Q: What are the target and the starting binder? I have two sequences.

Target: MKKEIKKNYRIGIIAALQQEVQILFNKLKNYKINKISNITFYIGNIHNIHVVLAKSGVGKVFSGITCALLLQKYKVKFIINIGSAGSLNKNLKPGSIIIPTNVCYHDVNLTAFGYSIGQIKNCPKTFLSNTLMLKLTEKYLFENKIKYQKKLMISGDIFIDTCEKKSLLKKRFPKAIAVDMEAAAIAHVCYQFNIPILIIKSISDSSDINAADNFKYFINLASKNSSLVTINVLQTLFKNTKNILFDNNNRC

Starting binder: EVQLLESGGGEVQPGGSLRLSCAASGFTFSSYYISWYRQAPGKQREWVSTITSGGSTNYAESVKGRFTISRDNAKNTLYLQMSSLRAEDTAVYYCARHYDLSSGEYYDFDYWGQGTLVTVKP

A model of the two together, with the target as the first chain:
Amino acid sequence: MKKEIKKNYRIGIIAALQQEVQILFNKLKNYKINKISNITFYIGNIHNIHVVLAKSGVGKVFSGITCALLLQKYKVKFIINIGSAGSLNKNLKPGSIIIPTNVCYHDVNLTAFGYSIGQIKNCPKTFLSNTLMLKLTEKYLFENKIKYQKKLMISGDIFIDTCEKKSLLKKRFPKAIAVDMEAAAIAHVCYQFNIPILIIKSISDSSDINAADNFKYFINLASKNSSLVTINVLQTLFKNTKNILFDNNNRC
Amino acid sequence: EVQLLESGGGEVQPGGSLRLSCAASGFTFSSYYISWYRQAPGKQREWVSTITSGGSTNYAESVKGRFTISRDNAKNTLYLQMSSLRAEDTAVYYCARHYDLSSGEYYDFDYWGQGTLVTVKP
């Protein structure tokens, strides 16, 4: 037994940089462009899915504002955060795929008030990715022999480019495999509005002394890989949405 | 099946030179970013150099000016020309392919070949 796809089901896709959105923008059909302040939104369709693609700018505030506008102005029902990340694992190479199960901040310290390192007041220790979308993404990756990792990713307004900073993060967050500057803020906004999130990142650097050069050199590869996984996830979601038996797992 | 086979390592005196090779098979070599990494005893594996599919190169600061990465797409071979070698260059050297999902050839995410040992003796 099958149900029809809702016409107004919208997915918001956020990345920080033009390189990170460009491939998805090139796939967007019948689009229009809207600017709110300095944030650009591209509204259209990918694989017959209604998509609002946003270039947020770098960091927690830019990504948080952009996510809130996606949820309240454009009424999106699901958020996908894409782009690049620095590696904290010794075996991850640039181009590797990461689909975090959970994210938290690395530059928040409220331990003086009894919270865990990285925990925001009145929030969980980590923000969770949507379980059903993780399983759907894993199925796509497995069936296509695409290797990936899923674990904790951490975010903060610091580009990690020294062995000292990297070592400190690995000590404080031993389960973290990658670091970025946006994902925890986006997930935090989604938590506040009870909206499911999926995070798809590709490694651009190793968060060490070579990180800036690696980022410049690998950003296009990381952007391509994260975008290609996302495009295929959207196609799989379209097929499942046509069945309308898709279960939206809102973790509380 | 993807294979990367490193060779050309050996013992050398400080200030000496070596040329490492990495023979590639089982994939469209010309379409991929390929890198050299190295691992000294008791240390983490570190990036040394990368060459893109388009032939652009980049180097870790510790080897810049002393090492040259190149590729021969007709022979499916990656090279690392090392000169002015120092004791701190002593390591096992690995070549590695980076995932490029547009190629459809991405099965060997975590493959690190056997490596080739470079020893710089005092």
């Amino acid at each position: 037994m099958k149900k029809e796809i809702k016409k107004n089901y919208r997915i918001g896709i956020i990345a920080a940089l033009q390189q990170e959105v460009q491939i998805l923008f090139n796939k967007l059909k019948n689009y229009k462009i809207n600017k709110i302040s300095n944030i650009t939104f591209y509204i259209g369709n990918i694989h017959n899915i209604h998509v609002v693609l946003a270039k947020s700018g770098v960091g927690k505030v830019f990504s948080g504002i952009t996510c809130a506008l996606l949820l309240q102005k454009y009424k999106v029902k699901f958020i996908i955060n894409i782009g690049s990340a620095g590696s904290l694992n010794k075996n991850l190479k640039p181009g590797s795929i990461i689909i975090p199960t959970n994210v938290c901040y690395h530059d928040v310290n409220l331990t003086a008030f009894g919270y865990s390192i990285g925990q925001i007041k009145n929030c969980p220790k980590t923000f969770l990715s949507n379980t059903l979308m993780l399983k759907l993404t894993e199925k796509y990756l497995f069936e296509n022999k695409i290797k990936y990792q899923k674990k904790l990713m951490i975010s903060g307004d610091i580009f990690i480019d020294t062995c000292e900073k990297k070592s400190l993060l690995k000590k404080r967050f031993p389960k973290a495999i990658a670091v970025d500057m946006e994902a925890a803020a986006i997930a935090h906004v989604c938590y506040q509005f009870n909206i499911p999130i999926l995070i798809i990142k590709s490694i651009s650097d190793s968060s060490d002394i070579n990180a800036a050069d690696n980022f410049k050199y690998f950003i296009n590869l990381a952007s391509k890989n994260s975008s290609l996984v996302t495009i295929n996830v959207l196609q799989t979601l379209f097929k499942n949405t046509k069945n309308i038996l898709f279960d939206n797992n809102n973790r509380c | 099946e993807v294979q990367l086979l490193e060779s050309g390592g050996g013992e050398v005196q400080p200030g000496g030179s070596l040329r490492l090779s990495c023979a590639a098979s089982g994939f469209t070599f010309s379409s991929y970013y390929i890198s050299w990494y190295r691992q000294a005893p008791g240390k983490q594996r570190e990036w040394v150099s990368t060459i893109t599919s388009g032939g652009s190169t980049n180097y870790a600061e510790s080897v810049k000016g002393r090492f040259t990465i190149s590729r021969d797409n007709a022979k499916n071979t990656l090279y690392l020309q090392m000169s002015s070698l120092r004791a701190e260059d002593t390591a096992v050297y690995y070549c590695a392919r980076h995932y490029d999902l547009s190629s459809g050839e991405y099965y060997d995410f975590d493959y690190w070949g056997q490596g080739t040992l470079v020893t710089v003796k005092p």

A: The target is MtnN, the 5'-methylthioadenosine/S-adenosylhomocysteine nucleosidase of Buchnera aphidicola subsp. Baizongia pistaciae. The binder is a nanobody, numbered sequentially along its chain. All structures and binding effects here are computed predictions, not measurements.

Q: Where does the nanobody sit?

A: Its Tyr33 in CDR1 and Thr50 in CDR2 cover a helical patch formed by target Tyr217, Phe218 and Leu221. CDR3 reaches target Lys224 and Asn225, along with the loops carrying Lys93 and Lys145 to Lys147.

Q: What do R97T and Y107T in CDR3 do?

A: Predicted affinity is much higher, and this design becomes the parent for further mutations. Binder Arg97 only grazes target Lys93, whereas Thr97 hydrogen-bonds to it through the backbone. Thr107 gives up the tyrosine's contact with target Lys145. Removing a positive charge beside a lysine may help, but neither mutation can be credited alone.

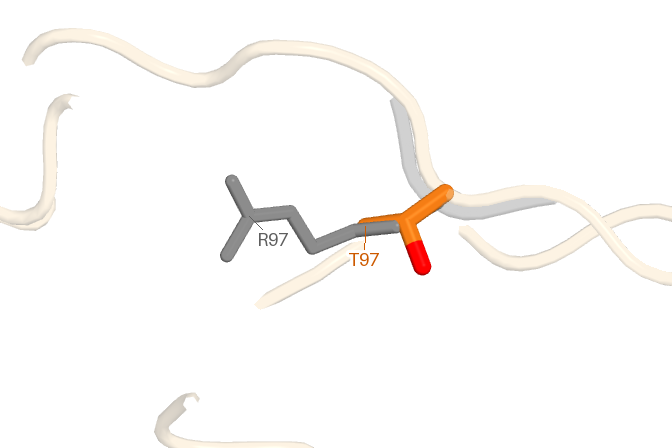
R97T is shown with the old side chain gray and the new one orange; target residues, blue in other close-ups, are too distant to appear. These views use one predicted model apiece and draw its polar contacts as dashes; only those that persist from model to model count as bonds in the text.

Q: How about Y106V, also in CDR3?

A: Predicted affinity is about the same, so the parent stays. Binder Tyr106 lies against target Asn144 and Ile146, while the smaller valine touches Lys145. The ring appears dispensable.

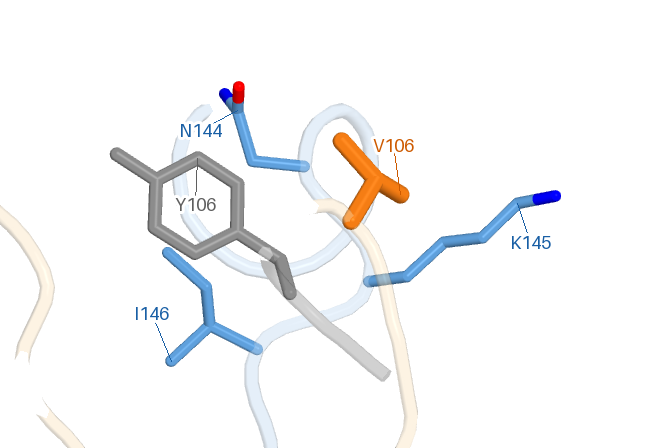
Y106V is shown with target Asn144, Lys145 and Ile146.

Q: And I34M in CDR1, with T107Y and D108H in CDR3?

A: This design has lower predicted affinity and is dropped. Binder Asp108 forms a salt bridge with target Lys147, which histidine, lacking the negative charge, loses. That is a plausible cause, since binder residue 34 has no steady target contact either way and Tyr107 only brushes target Lys145.

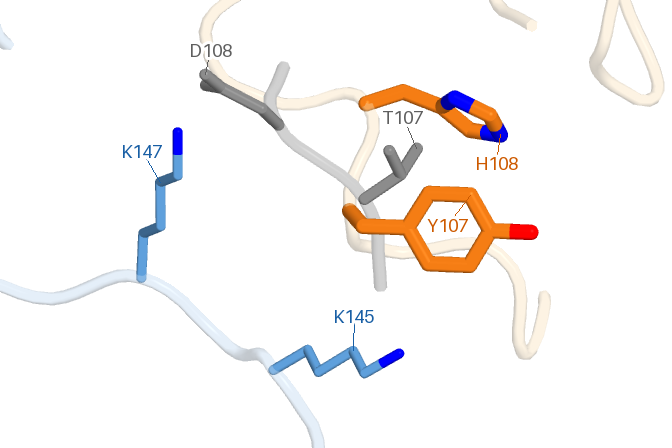
D108H and T107Y are shown with target Lys145 and Lys147.

Q: What happens with T50V, T97S and Y106V?

A: Predicted affinity hardly moves, and the parent stands. Binder Val50 rests on target Phe218 as threonine does, Ser97 keeps the backbone bond to target Lys93, and Val106 shifts to target Lys145. Elsewhere, a hydrogen bond and a salt bridge to target Asp213 disappear while binder Tyr99 gains packing, perhaps an even trade.

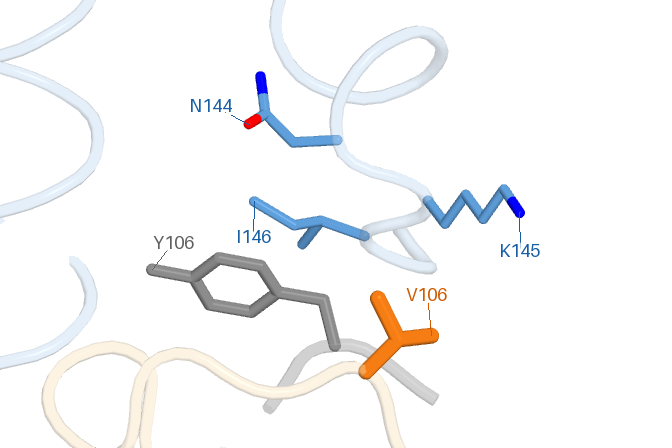
Y106V appears beside target Asn144, Lys145 and Ile146.

Q: What about I34M and T107Y with D108E?

A: Predicted affinity is slightly lower, so none is kept. Binder Met34 and Tyr107 again make little or no contact. Glu108 lies against target Lys147 without aspartate's salt bridge. Retaining the charge may explain why the cost is milder than with histidine, while the longer side chain may pair less well.

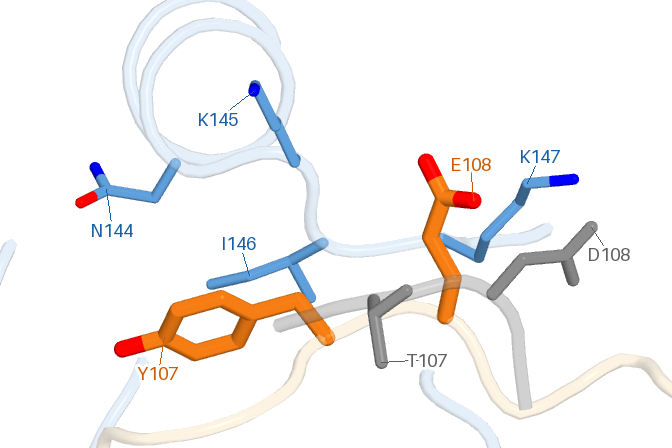
D108E and T107Y are shown with target Asn144 through Lys147.

Q: How do T50V and T52S in CDR2 fare?

A: They give slightly higher predicted affinity and form the new parent. Binder Thr50 touches target Phe218, while Val50 reaches Tyr217 too; a nonpolar side chain plausibly suits those rings. Binder Ser52 makes a backbone hydrogen bond to target Tyr217, where Thr52 has no steady contact. Either mutation could be responsible.

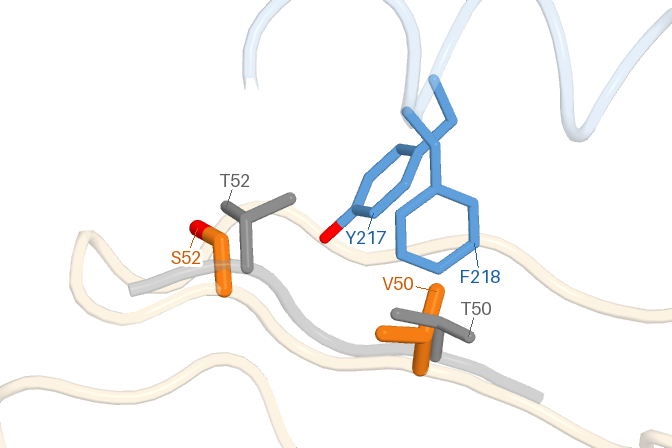
T50V and T52S are shown with target Tyr217 and Phe218.

Q: What does I34M do alongside A96T in CDR3?

A: Predicted affinity is essentially unchanged, and the parent remains. Binder Thr96 hydrogen-bonds to target Lys93 in place of alanine's packing, and Met34 stays off the interface. Binder Tyr106 gains hydrogen bonds to the target backbone, while Tyr99 loses its bond to target Lys147. Extra hydrogen bonds need not pay, possibly because they replace bonds to water.

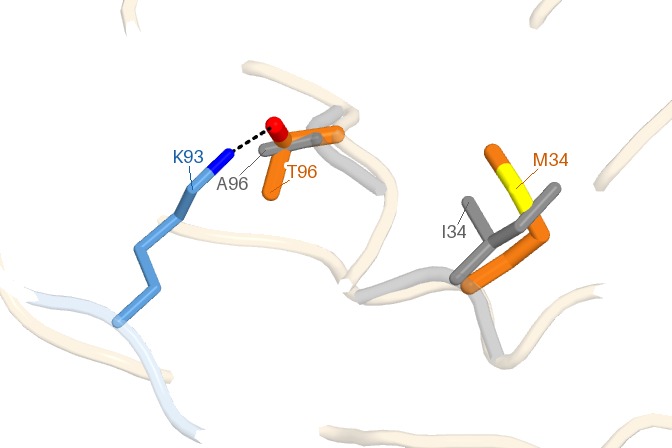
A96T and I34M are shown with target Lys93.

Q: And I34M, S52Y and T107Y together?

A: Predicted affinity is much lower, and the design is discarded. The parent's Ser52 bonds to target Tyr217, but this variant cannot be placed reliably on the target, so its contacts are unknown. Earlier designs with I34M and T107Y suffer less, which suggests that a bulky residue 52 crowds the helix.

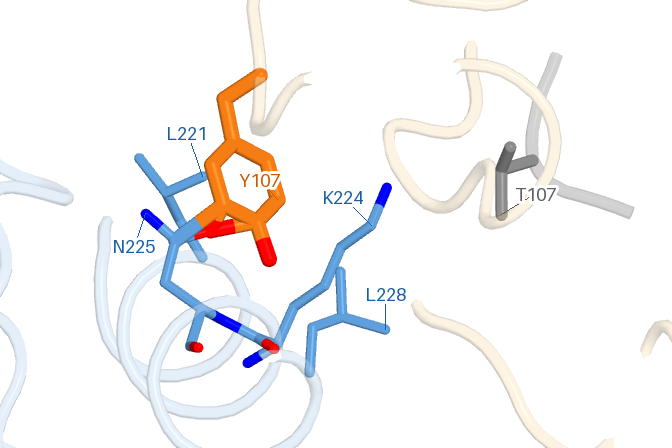
T107Y is shown with target Leu221, Lys224, Asn225 and Leu228, with the old binder overlaid on the new pose.

Q: What does Y106V alone do on this parent?

A: It leaves predicted affinity about level and is not adopted. Binder residue 106 moves from target Lys145 to Asn144 and Ile146. Binder Asp108 loses its salt bridge to target Lys147 while binder Asp110 gains one to target Lys93, which may compensate.

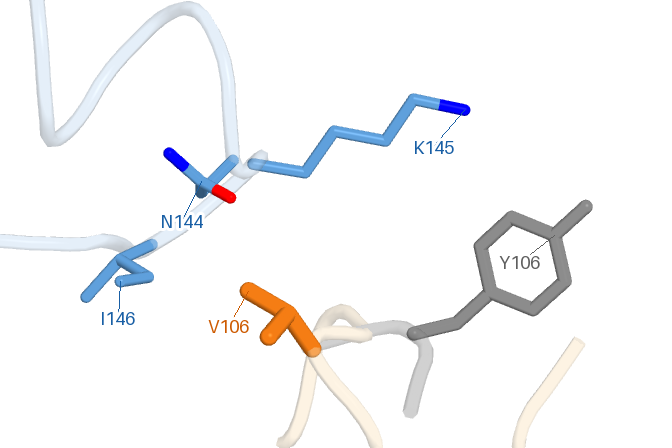
Y106V is drawn with target Asn144, Lys145 and Ile146.

Q: And T97S paired with Y106V?

A: Predicted affinity is higher, making this the parent. Binder residue 97 keeps its backbone bond to target Lys93, and residue 106 still touches target Lys145, so the contacts do not explain the gain. Since Y106V alone is neutral, Ser97 seems to matter, possibly together with valine. Context may count too, as the pair brings no gain in the earlier design retaining Thr52.

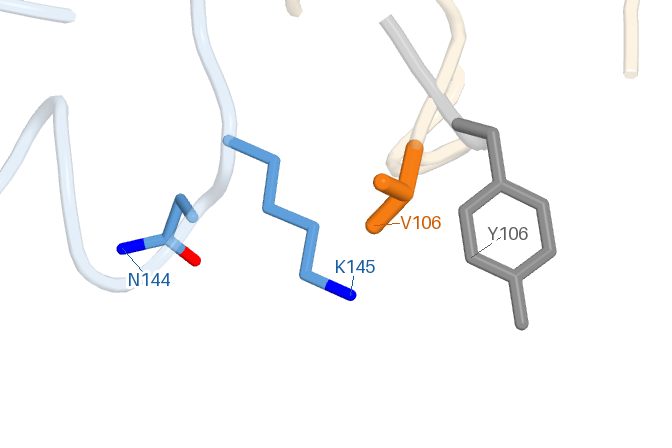
Y106V is shown with target Asn144 and Lys145.

Q: What about I34M and T107Y with F109M in CDR3?

A: The result is slightly lower predicted affinity, so the parent stays. Binder Met109 keeps phenylalanine's backbone bond to target Lys93, and residues 34 and 107 still make little or no contact. Binder Ala96 loses its packing against that lysine, which may contribute.

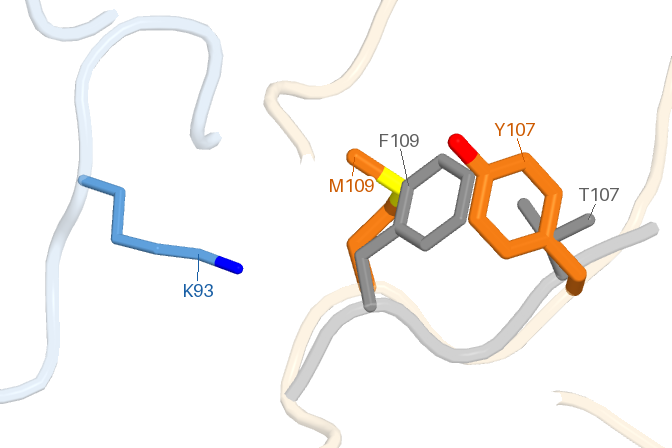
F109M and T107Y are shown with target Lys93.

Q: How do Y33W in CDR1 and N58Y in CDR2 fare?

A: Predicted affinity is lower, and neither is kept. Binder Tyr33 spans target Tyr217, Phe218 and Leu221, but tryptophan touches only Phe218. Binder Tyr58 still meets target Tyr217 but lacks asparagine's hydrogen bond to target Asn214. Binder Val50 and Ser52 also lose hold of Tyr217, suggesting that the larger rings disturb a close fit.

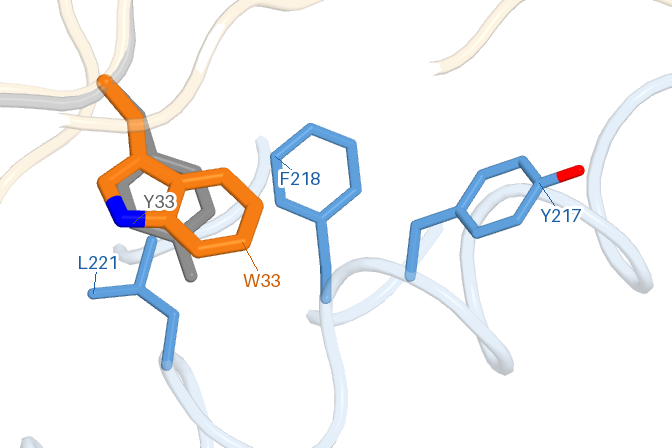
Y33W is shown with target Tyr217, Phe218 and Leu221.

Q: And I34M and T107Y with F109Y?

A: Predicted affinity holds about steady, and the parent is retained. Binder Met34 and Tyr107 make no lasting target contact. Tyr109 keeps the bond to target Lys93 and adds packing and a hydrogen bond at target Lys147. Binder Tyr99 and Asp108 stop packing there, so the tyrosine may simply take their place.

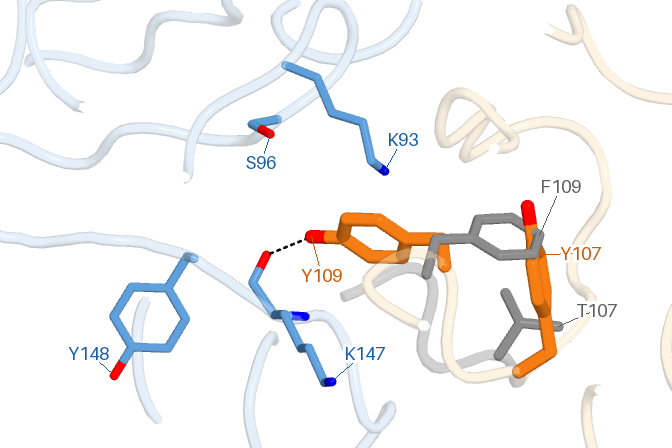
F109Y and T107Y are shown with target Lys93, Ser96, Lys147 and Tyr148.

Q: What does V50Y do?

A: Predicted affinity is much lower, and the mutation is dropped. Like valine, binder Tyr50 touches target Tyr217 and Phe218, but binder Tyr33 loses contact with both. The large ring probably displaces its neighbor.

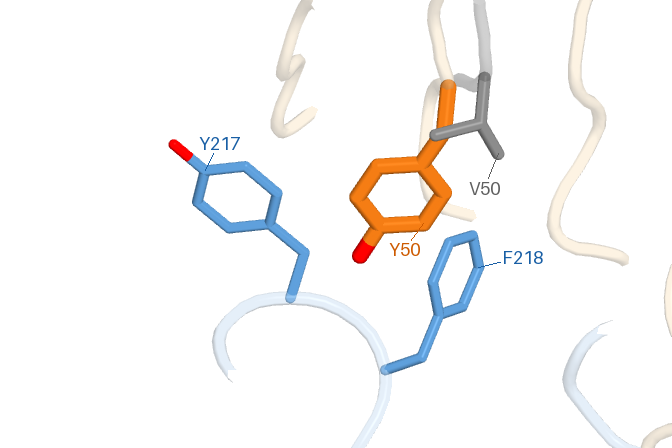
V50Y is shown with target Tyr217 and Phe218.

Q: Which design is best overall?

A: The one carrying T50V, T52S, R97S, Y106V and Y107T relative to the start. Its predicted affinity is much higher than the starting binder's, and its interface is modelled with confidence.

Final sequence: EVQLLESGGGEVQPGGSLRLSCAASGFTFSSYYISWYRQAPGKQREWVSVISSGGSTNYAESVKGRFTISRDNAKNTLYLQMSSLRAEDTAVYYCASHYDLSSGEVTDFDYWGQGTLVTVKP

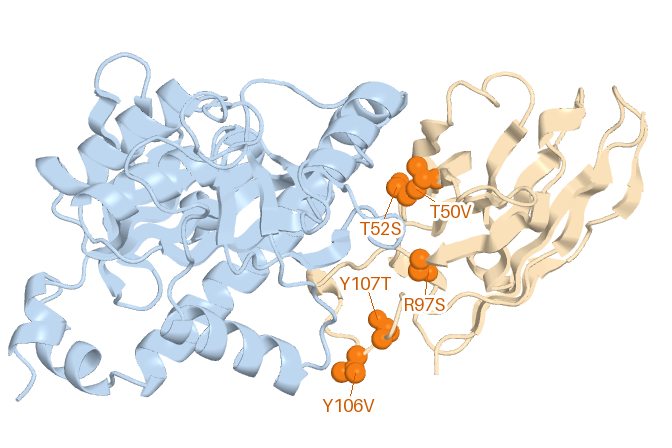
The final complex is shown with the target pale blue, the binder pale orange and the mutated side chains as orange spheres.

Q: So what does this target want from a binder?

A: Against target Tyr217, Phe218 and Leu221, the predictions favor binder Tyr33 beside compact Val50 and Ser52, with Asn58 bonding to target Asn214. Designs with bulkier aromatics at these binder positions have lower predicted affinity.

In CDR3, they favor a small residue 97, such as serine, near target Lys93, and Asp108 paired with target Lys147. Binder His98 through Ser102, never mutated here, supply further packing and polar contacts, including Asp100's salt bridge to target Lys224. Binder position 106 needs no ring, threonine serves at 107, and 109 accepts phenylalanine or tyrosine. Above all, the predictions favor keeping the charge pairing at target Lys147 and avoiding extra bulk over the aromatic patch.